Side-chain recognition between a minibinder and a TetR/AcrR family regulator

The starting design is a 93-residue, three-helix minibinder set against a TetR/AcrR family transcriptional regulator from Actinomycetes.

Target sequence: MTSLRHNGPEKPDQTDTQPGTQPDSPRDGYLDAARACILDVGWRRTTLTEVARRAGVSRMTIYRTWADMPKLLGDLMTREWAGVVAATVAGEDPDAPTVDRLVADVVGTVRSLRENELFVRIVELDPELLLPYLLSRRGRSQDAILALTTEQVRAGQAEGTIRAGNPVAIARGLLLAAHGFVLSAHTMVDDDVTEDELDAELTTLLTRALAP

Starting design: GDDEEQELADRNWVRILEPIVRKIREAIARKARKVVREARESGEMTPEETRERIERLARNEINDALLGLFAGLPFDDDLFDRVRRALRRLGFI

This is the structural model for those sequences.
């Protein structure tokens, strides 16, 4: 998970592995094959060789694109999340108070990760990938998230809609709480409690924690 | 060499992220046109107040999108750097 990982024209109607959707480029086709493989057998059992086989190309073709599975996974996850962000960008009210936008961002992200088929499959089949995420030092993406969240906390404090306090500490507290809902909410859902009820509880927790 | 490989990778990331940036820009434009229409109909806002509202709207949309995008990235500084460079090439940041 945390390591992370770190790099054609489309053949006209000749590919025998694309029964209803044609990728926009050969790279998209390779990522589609990898996605399908991960959904089928999990991250751990997915290899560049198997991706090549599913994509109908040589191993060398795949290796020219990605040196290893972690680099492929990085590209795949980025494409996946970019699609999630595109799907959610139209629904938000940018004129809402800063506190409401911040809470909606956190709760919406938690819901989106929980509902993502690829994320769920990785967690179900390869739970050991969660350990680096839980134990990692912060990287540059986490620093960027914290910086953006801290500025939102400061803006809410200036508006009077978020309580006084150290905005850096408040932002980190929000992220720590969100991690729990991302990682463990599935153990808390049953006949007594629904996912929507847990999302409402997170909304209440964050709203009251931020209230002046 | 290495510079050529990085440039190819950067161009690929621009392709992946461009639809996102385009959708965000289209949403900002639609909401900005709505704000202008409402200001003209109501007469309650000066042109300066209208411009300030539009600027806040755009900033908020961009910040929300960045939070969403970065929250889903794997913990990998090289990947983050490539995504950030692509966003910069697209003029998003």
């Amino acid at each position: 998970m945390t390591s992370l990982r770190h790099n054609g024209p489309e053949k006209p109607d000749q590919t025998d592995t694309q029964p209803g959707t044609q990728p926009d480029s050969p790279r998209d086709g390779y990522l589609d094959a990898a996605r399908a493989c991960i959904l089928d057998v999990g991250w751990r059992r997915t290899t560049l060789t198997e991706v090549a086989r599913r994509a109908g190309v040589s191993r060398m073709t795949i290796y020219r694109t990605w040196a290893d599975m972690p680099k492929l996974l990085g590209d795949l996850m980025t494409r996946e999340w970019a699609g999630v962000v595109a799907a959610t960008v139209a629904g938000e009210d940018p004129d809402a108070p800063t506190v409401d936008r911040l809470v909606a961002d956190v709760v919406g992200t938690v819901r989106s990760l929980r509902e993502n088929e690829l994320f769920v499959r990785i967690v179900e089949l390869d739970p050991e990938l969660l350990l680096p995420y839980l134990l990692s030092r912060r990287g540059r993406s986490q620093d960027a998230i914290l910086a953006l969240t801290t500025e939102q906390v400061r803006a809410g404090q200036a508006e009077g809609t978020i309580r006084a306090g150290n905005p850096v500490a408040i932002a980190r507290g929000l992220l720590l709480a969100a991690h729990g809902f991302v990682l463990s909410a599935h153990t808390m859902v049953d006949d007594d409690v629904t996912e929507d009820e847990l999302d409402a509880e997170l909304t209440t927790l964050l709203t009251r924690a931020l209230a002046p | 060499g290495d510079d050529e490989e990085q440039e190819l990778a950067d161009r690929n990331w621009v392709r992946i992220l461009e639809p996102i940036v385009r959708k965000i820009r289209e949403a900002i434009a639609r909401k900005a046109r709505k704000v202008v229409r409402e200001a003209r109909e109501s007469g309650e806002m000066t042109p300066e107040e209208t411009r300030e509202r539009i600027e806040r709207l755009a900033r908020n949309e961009i910040n929300d999108a960045l939070l969403g995008l970065f929250a889903g990235l794997p913990f990998d500084d090289d990947l983050f750097d490539r995504v950030r460079r692509a966003l910069r090439r697209l003029g998003f940041i």

Binder helix 1 runs along the target helix bearing Thr78, Ala82, Val85 and Val89. Helix 2 meets the target's charged Glu92, Arg101 and Asp105 and its nonpolar Ile145 and Leu148. A loop leads to helix 3, where binder Asp77 and Asp81 form salt bridges with target Arg140. All structures and outcomes here are computed predictions, untested by experiment.

Mutant 1. With p.Ile20Phe and p.Gly68Gln, the modelled complex seems far more tightly bound than the starting design. Binder Phe20 covers target Ala82, Val85 and Ala86, as isoleucine does. Binder Gly68 only grazes the target, whereas Gln68 lies against target Val85, hydrogen-bonds to Glu92 and Asp105, and makes a backbone hydrogen bond with Trp81. Filling this space with an amide plausibly helps, but neither edit is tested alone. Both enter the running best.

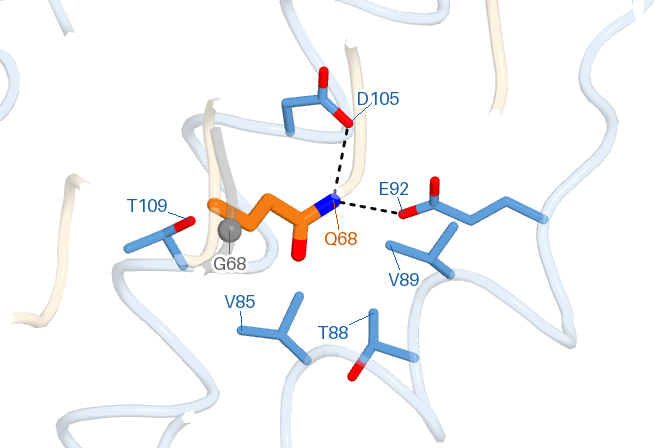
The p.Gly68Gln edit near target Val85, Glu92 and Asp105, with the old residue gray, the new one orange and target residues blue. Throughout, dashed lines are the polar contacts of just the one model drawn; a bond that most other predictions lack is treated as absent in the text.

Mutant 2. Per the model, p.Ile16Thr with p.Arg30Ile probably lowers affinity greatly. In the running best, binder Ile16 rests on target Asp75, Thr78 and Arg79, while binder Arg30 just brushes target Ala90. The mutant cannot be placed reliably. Lost packing from the smaller, more polar threonine is a reasonable suspect, though the two effects cannot be separated.

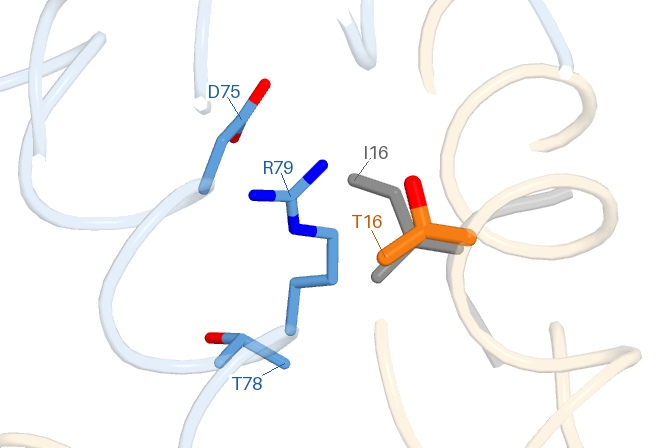
The p.Ile16Thr edit, superimposed on the earlier pose beside target Asp75, Thr78 and Arg79.

Mutant 3. Introduced into this binder, p.Asp64Ser is a predicted setback for binding. Binder Asp64 forms a salt bridge with target Arg101 but sits near the like charges of Glu92 and Asp105. Serine hydrogen-bonds to target Asp105 and gives up the bridge, and binder Asn60 loses its hydrogen bonds to target Pro94 and Arg101. These losses may outweigh the relief from repulsion.

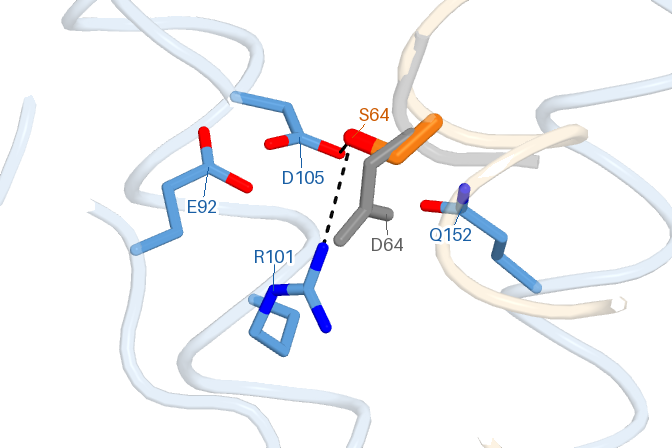
The p.Asp64Ser edit among target Glu92, Arg101, Asp105 and Gln152.

Mutant 4. Binding is computed for p.Leu66Val, which neither helps nor hurts. Either side chain only skims target Leu148, so shortening it presumably costs little. The binder's loop also sheds contacts with target Met77 and Leu130 without evident penalty.

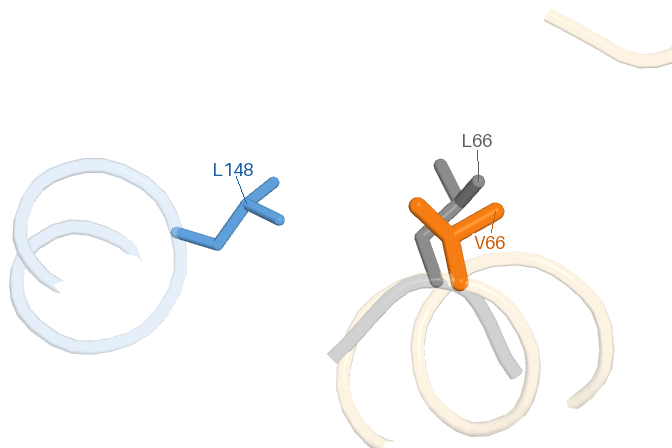
The p.Leu66Val edit beside target Leu148.

Mutant 5. With p.Asp64Arg, the predicted complex seems more loosely bound. Reversing the charge creates salt bridges with target Glu92 and Asp105 but turns Arg101 from a partner into a like-charged neighbor. Binder Asn60 again loses its hydrogen bonds, suggesting that the network around target Arg101 is worth more than pairing with the acids.

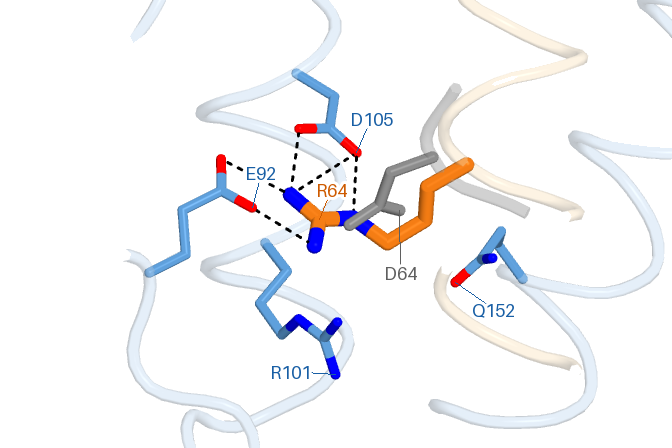
The p.Asp64Arg edit among target Glu92, Arg101, Asp105 and Gln152.

Mutant 6. Per the model, p.Glu61Met probably boosts affinity for the target. Binder Glu61 leans on target Val89, and methionine keeps that contact while reaching Pro94. A flexible, uncharged side chain likely suits this nonpolar patch better than a carboxylate, which is costly to strip of water. The edit joins the running best.

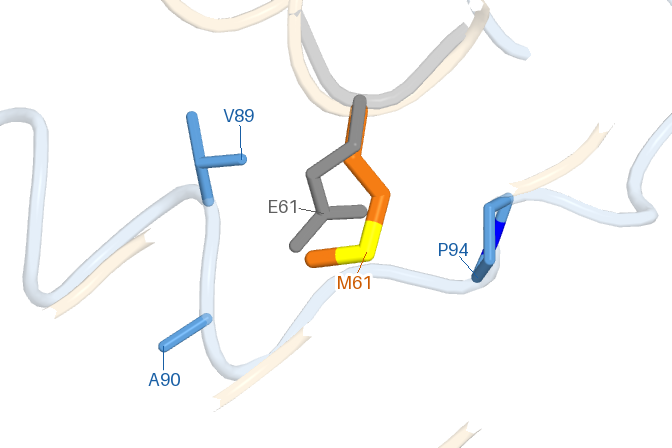
The p.Glu61Met edit near target Val89, Ala90 and Pro94.

Mutant 7. Introduced into this binder, p.Leu67Val is neutral for predicted binding. Binder Leu67 touches target Asp105, Ile145 and Leu148, of which valine retains only Leu148. A new hydrogen bond from binder Asp64 to target Gln152 may offset the reduced packing.

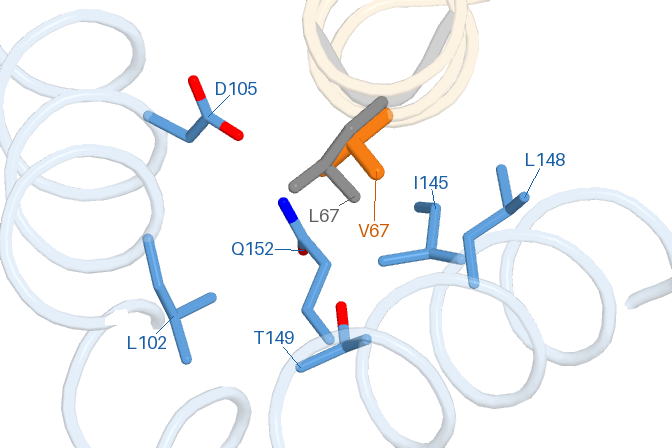
The p.Leu67Val edit facing target Asp105, Ile145 and Leu148.

Mutant 8. Binding is modelled for p.Phe80Gln, which makes no clear difference. The binder's ring lies across target Arg140, Ser141 and Ala144. Glutamine contacts only Ser141 but hydrogen-bonds to its backbone, perhaps an even exchange of nonpolar surface for a polar bond.

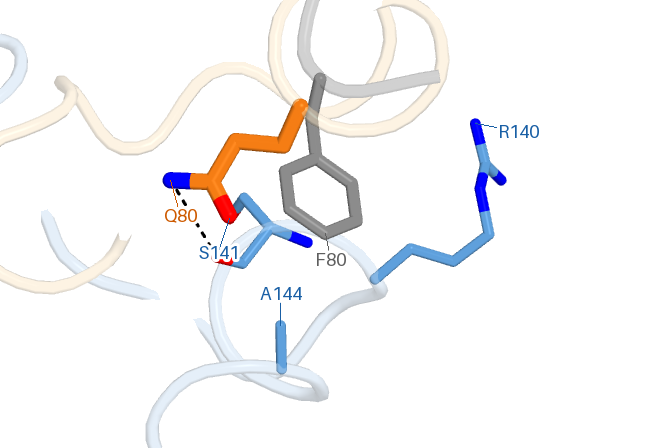
The p.Phe80Gln edit against target Arg140, Ser141 and Ala144.

Mutant 9. With p.Phe20Leu and p.Asp64Tyr, the computed complex seems far more loosely bound. Binder Leu20 meets the same residues as phenylalanine. Tyrosine presses against target Val89, Glu92 and Asp105 but forfeits the Arg101 salt bridge. The binder shifts, and its Ala27, Met61 and Ala65 lose contact with target Ala90, Pro94 and Val89, respectively. The bulky tyrosine may force this movement, although leucine could share the blame.

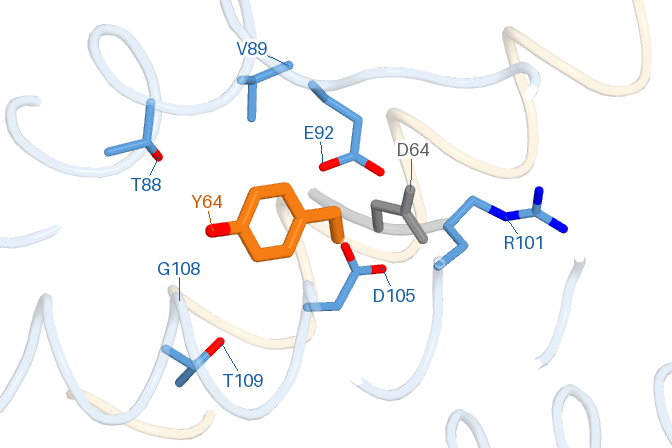
The p.Asp64Tyr edit amid target Val89, Glu92, Arg101 and Asp105.

Mutant 10. Per the model, p.Trp13Met probably raises affinity. Binder Trp13 contacts target Asp75 and Thr78, and methionine keeps only Thr78. However, binder Leu17 now also reaches that threonine, and binder Lys31 and Asp64 gain hydrogen bonds to target Ala90 and Gln152, respectively. The slimmer side chain may let the helices settle more snugly. The edit is carried into the running best.

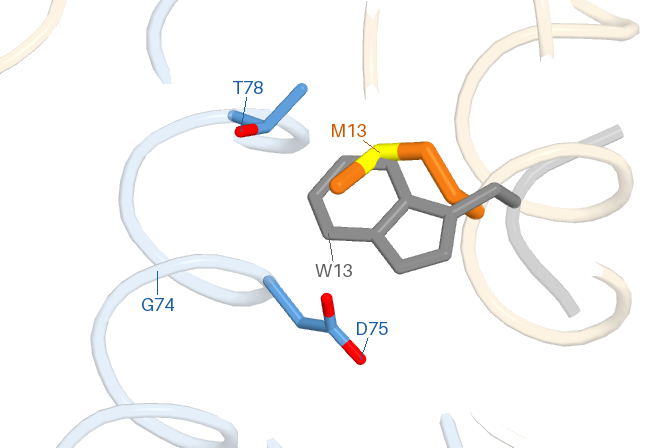
The p.Trp13Met edit beside target Gly74, Asp75 and Thr78.

Mutant 11. Introduced into this binder, p.Arg53Leu is expected to leave binding about the same. Binder Arg53 forms a salt bridge with target Asp95, which leucine scarcely reaches. The bridge may be worth little, or new packing by binder Leu57 and Asn60 on the same target loop may compensate.

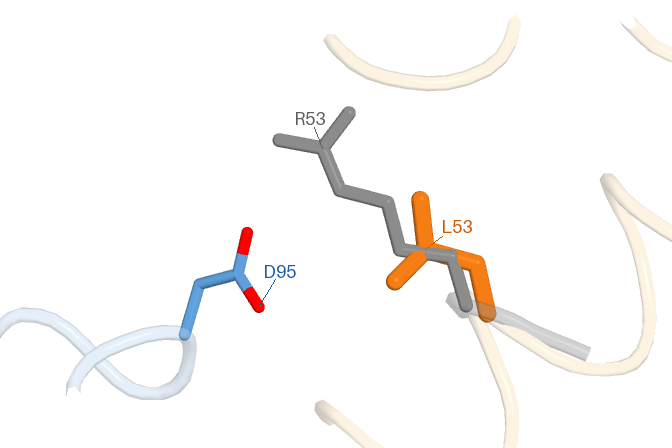
The p.Arg53Leu edit next to target Asp95.

Mutant 12. Binding is computed for p.Ile24Glu, which hurts it severely. Binder Ile24 sits on target Ala86 and Val89, whereas the mutant yields no trustworthy arrangement of the complex. The likely cause is a charge placed against a nonpolar surface that offers it no partner.

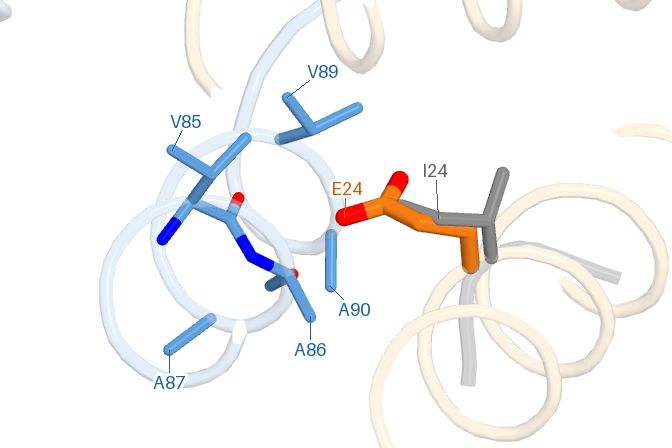
The p.Ile24Glu edit, superimposed on the earlier pose near target Val85, Ala86 and Val89.

Mutant 13. With p.Leu8Thr, the modelled complex seems just as tightly bound. Binder Leu8 rests against target Thr65, while threonine makes only glancing contact there and with target Arg64. Packing at this end of helix 1 appears to contribute little.

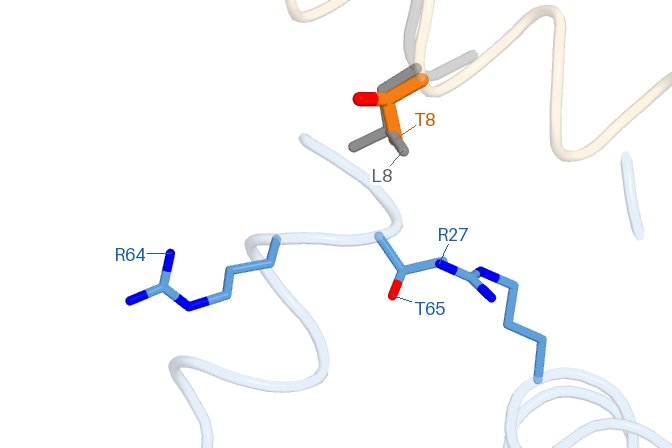
The p.Leu8Thr edit near target Arg27, Arg64 and Thr65.

Mutant 14. Per the model, p.Arg56Tyr with p.Leu79Gly probably does not alter affinity. Binder Arg56 has no lasting contact with the target, and tyrosine merely grazes target Thr98 and Glu159. Glycine removes the contact between binder Leu79 and target Gly74. Both positions look peripheral, though opposing effects could cancel.

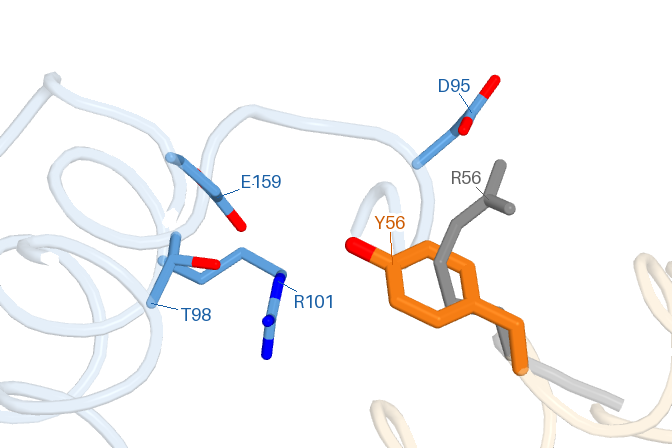
The p.Arg56Tyr edit near target Asp95, Thr98, Arg101 and Glu159.

Mutant 15. Introduced into this binder, p.Arg82Lys is a neutral change for predicted binding. Both side chains form a salt bridge with target Asp75, so either positive group seems to serve.

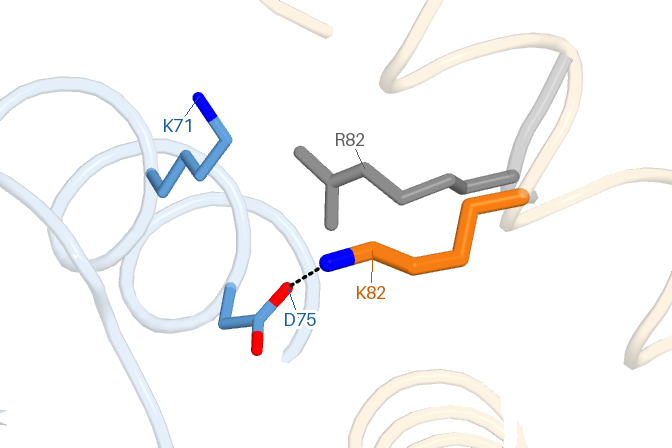
The p.Arg82Lys edit beside target Lys71 and Asp75.

Mutant 16. Binding is modelled for p.Gln6Glu with p.Asp64Ser, which together neither help nor hurt. Binder position 6 goes from no stable contact to a faint one with target Lys71. Binder Ser64 exchanges the links to target Arg101 and Gln152 for hydrogen bonds to Glu92 and Asp105. Unlike in mutant 3, binder Asn60 keeps its hydrogen bonds, which may explain the tolerance, but both the background and the accompanying edit differ.

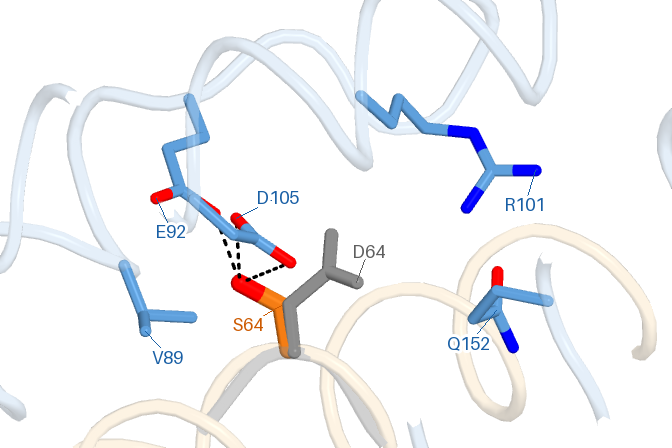
The p.Asp64Ser edit among target Val89, Glu92, Arg101, Asp105 and Gln152.

Mutant 17. With p.Asp78Glu, the predicted complex seems as tightly bound as before. Both acids lie at the limit of contact with target Lys71, and the extra length apparently adds nothing.

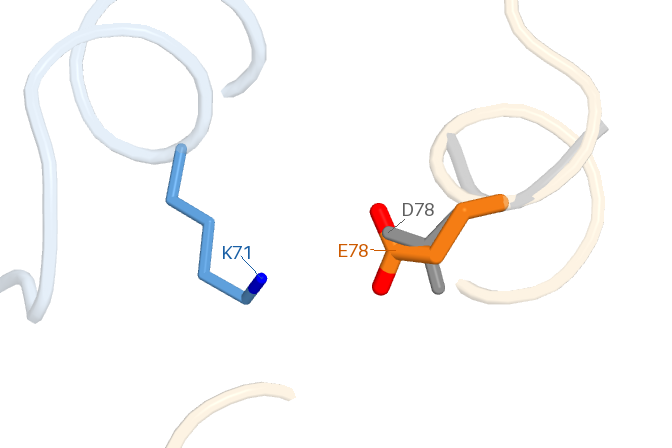
The p.Asp78Glu edit near target Lys71.

The best design overall is mutant 10, which carries p.Trp13Met, p.Ile20Phe, p.Glu61Met and p.Gly68Gln and is predicted to bind far better than the start.

Final design: GDDEEQELADRNMVRILEPFVRKIREAIARKARKVVREARESGEMTPEETRERIERLARNMINDALLQLFAGLPFDDDLFDRVRRALRRLGFI

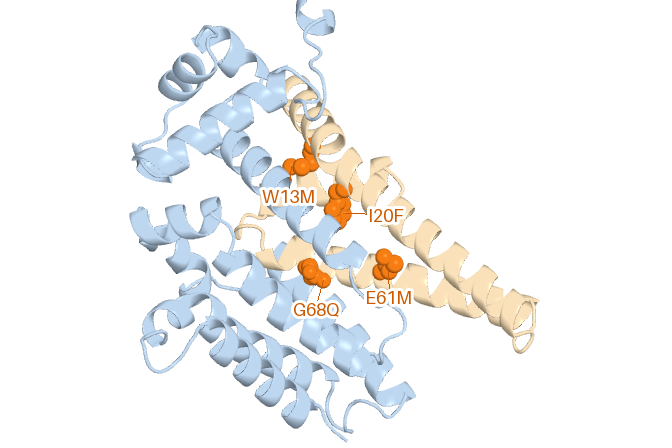
The whole final complex, with the target pale blue, the binder pale orange and side chains that differ from the start as orange spheres.

The predictions favor a nonpolar binder face along the target stretch from Thr78 to Pro94. Binder Ile24 and probably Ile16 anchor it, with methionine preferred to tryptophan at position 13 and to glutamate at 61. Binder Phe20 and Gln68 are favored as a pair, the ring covering small nonpolar residues and the amide bonding to target Glu92 and Asp105. At binder position 64, nothing tried surpasses aspartate, which joins binder Asn60 in holding target Arg101.

Binder positions 8, 53, 66, 67, 78, 80 and 82 accept the replacements tried without predicted gain. The predictions argue against an acid at position 24, arginine at 64, and the pairings of Thr16 with Ile30 and Leu20 with Tyr64. On this target, modelled binding appears to reward well-fitted nonpolar contact and an intact polar network more than additional salt bridges.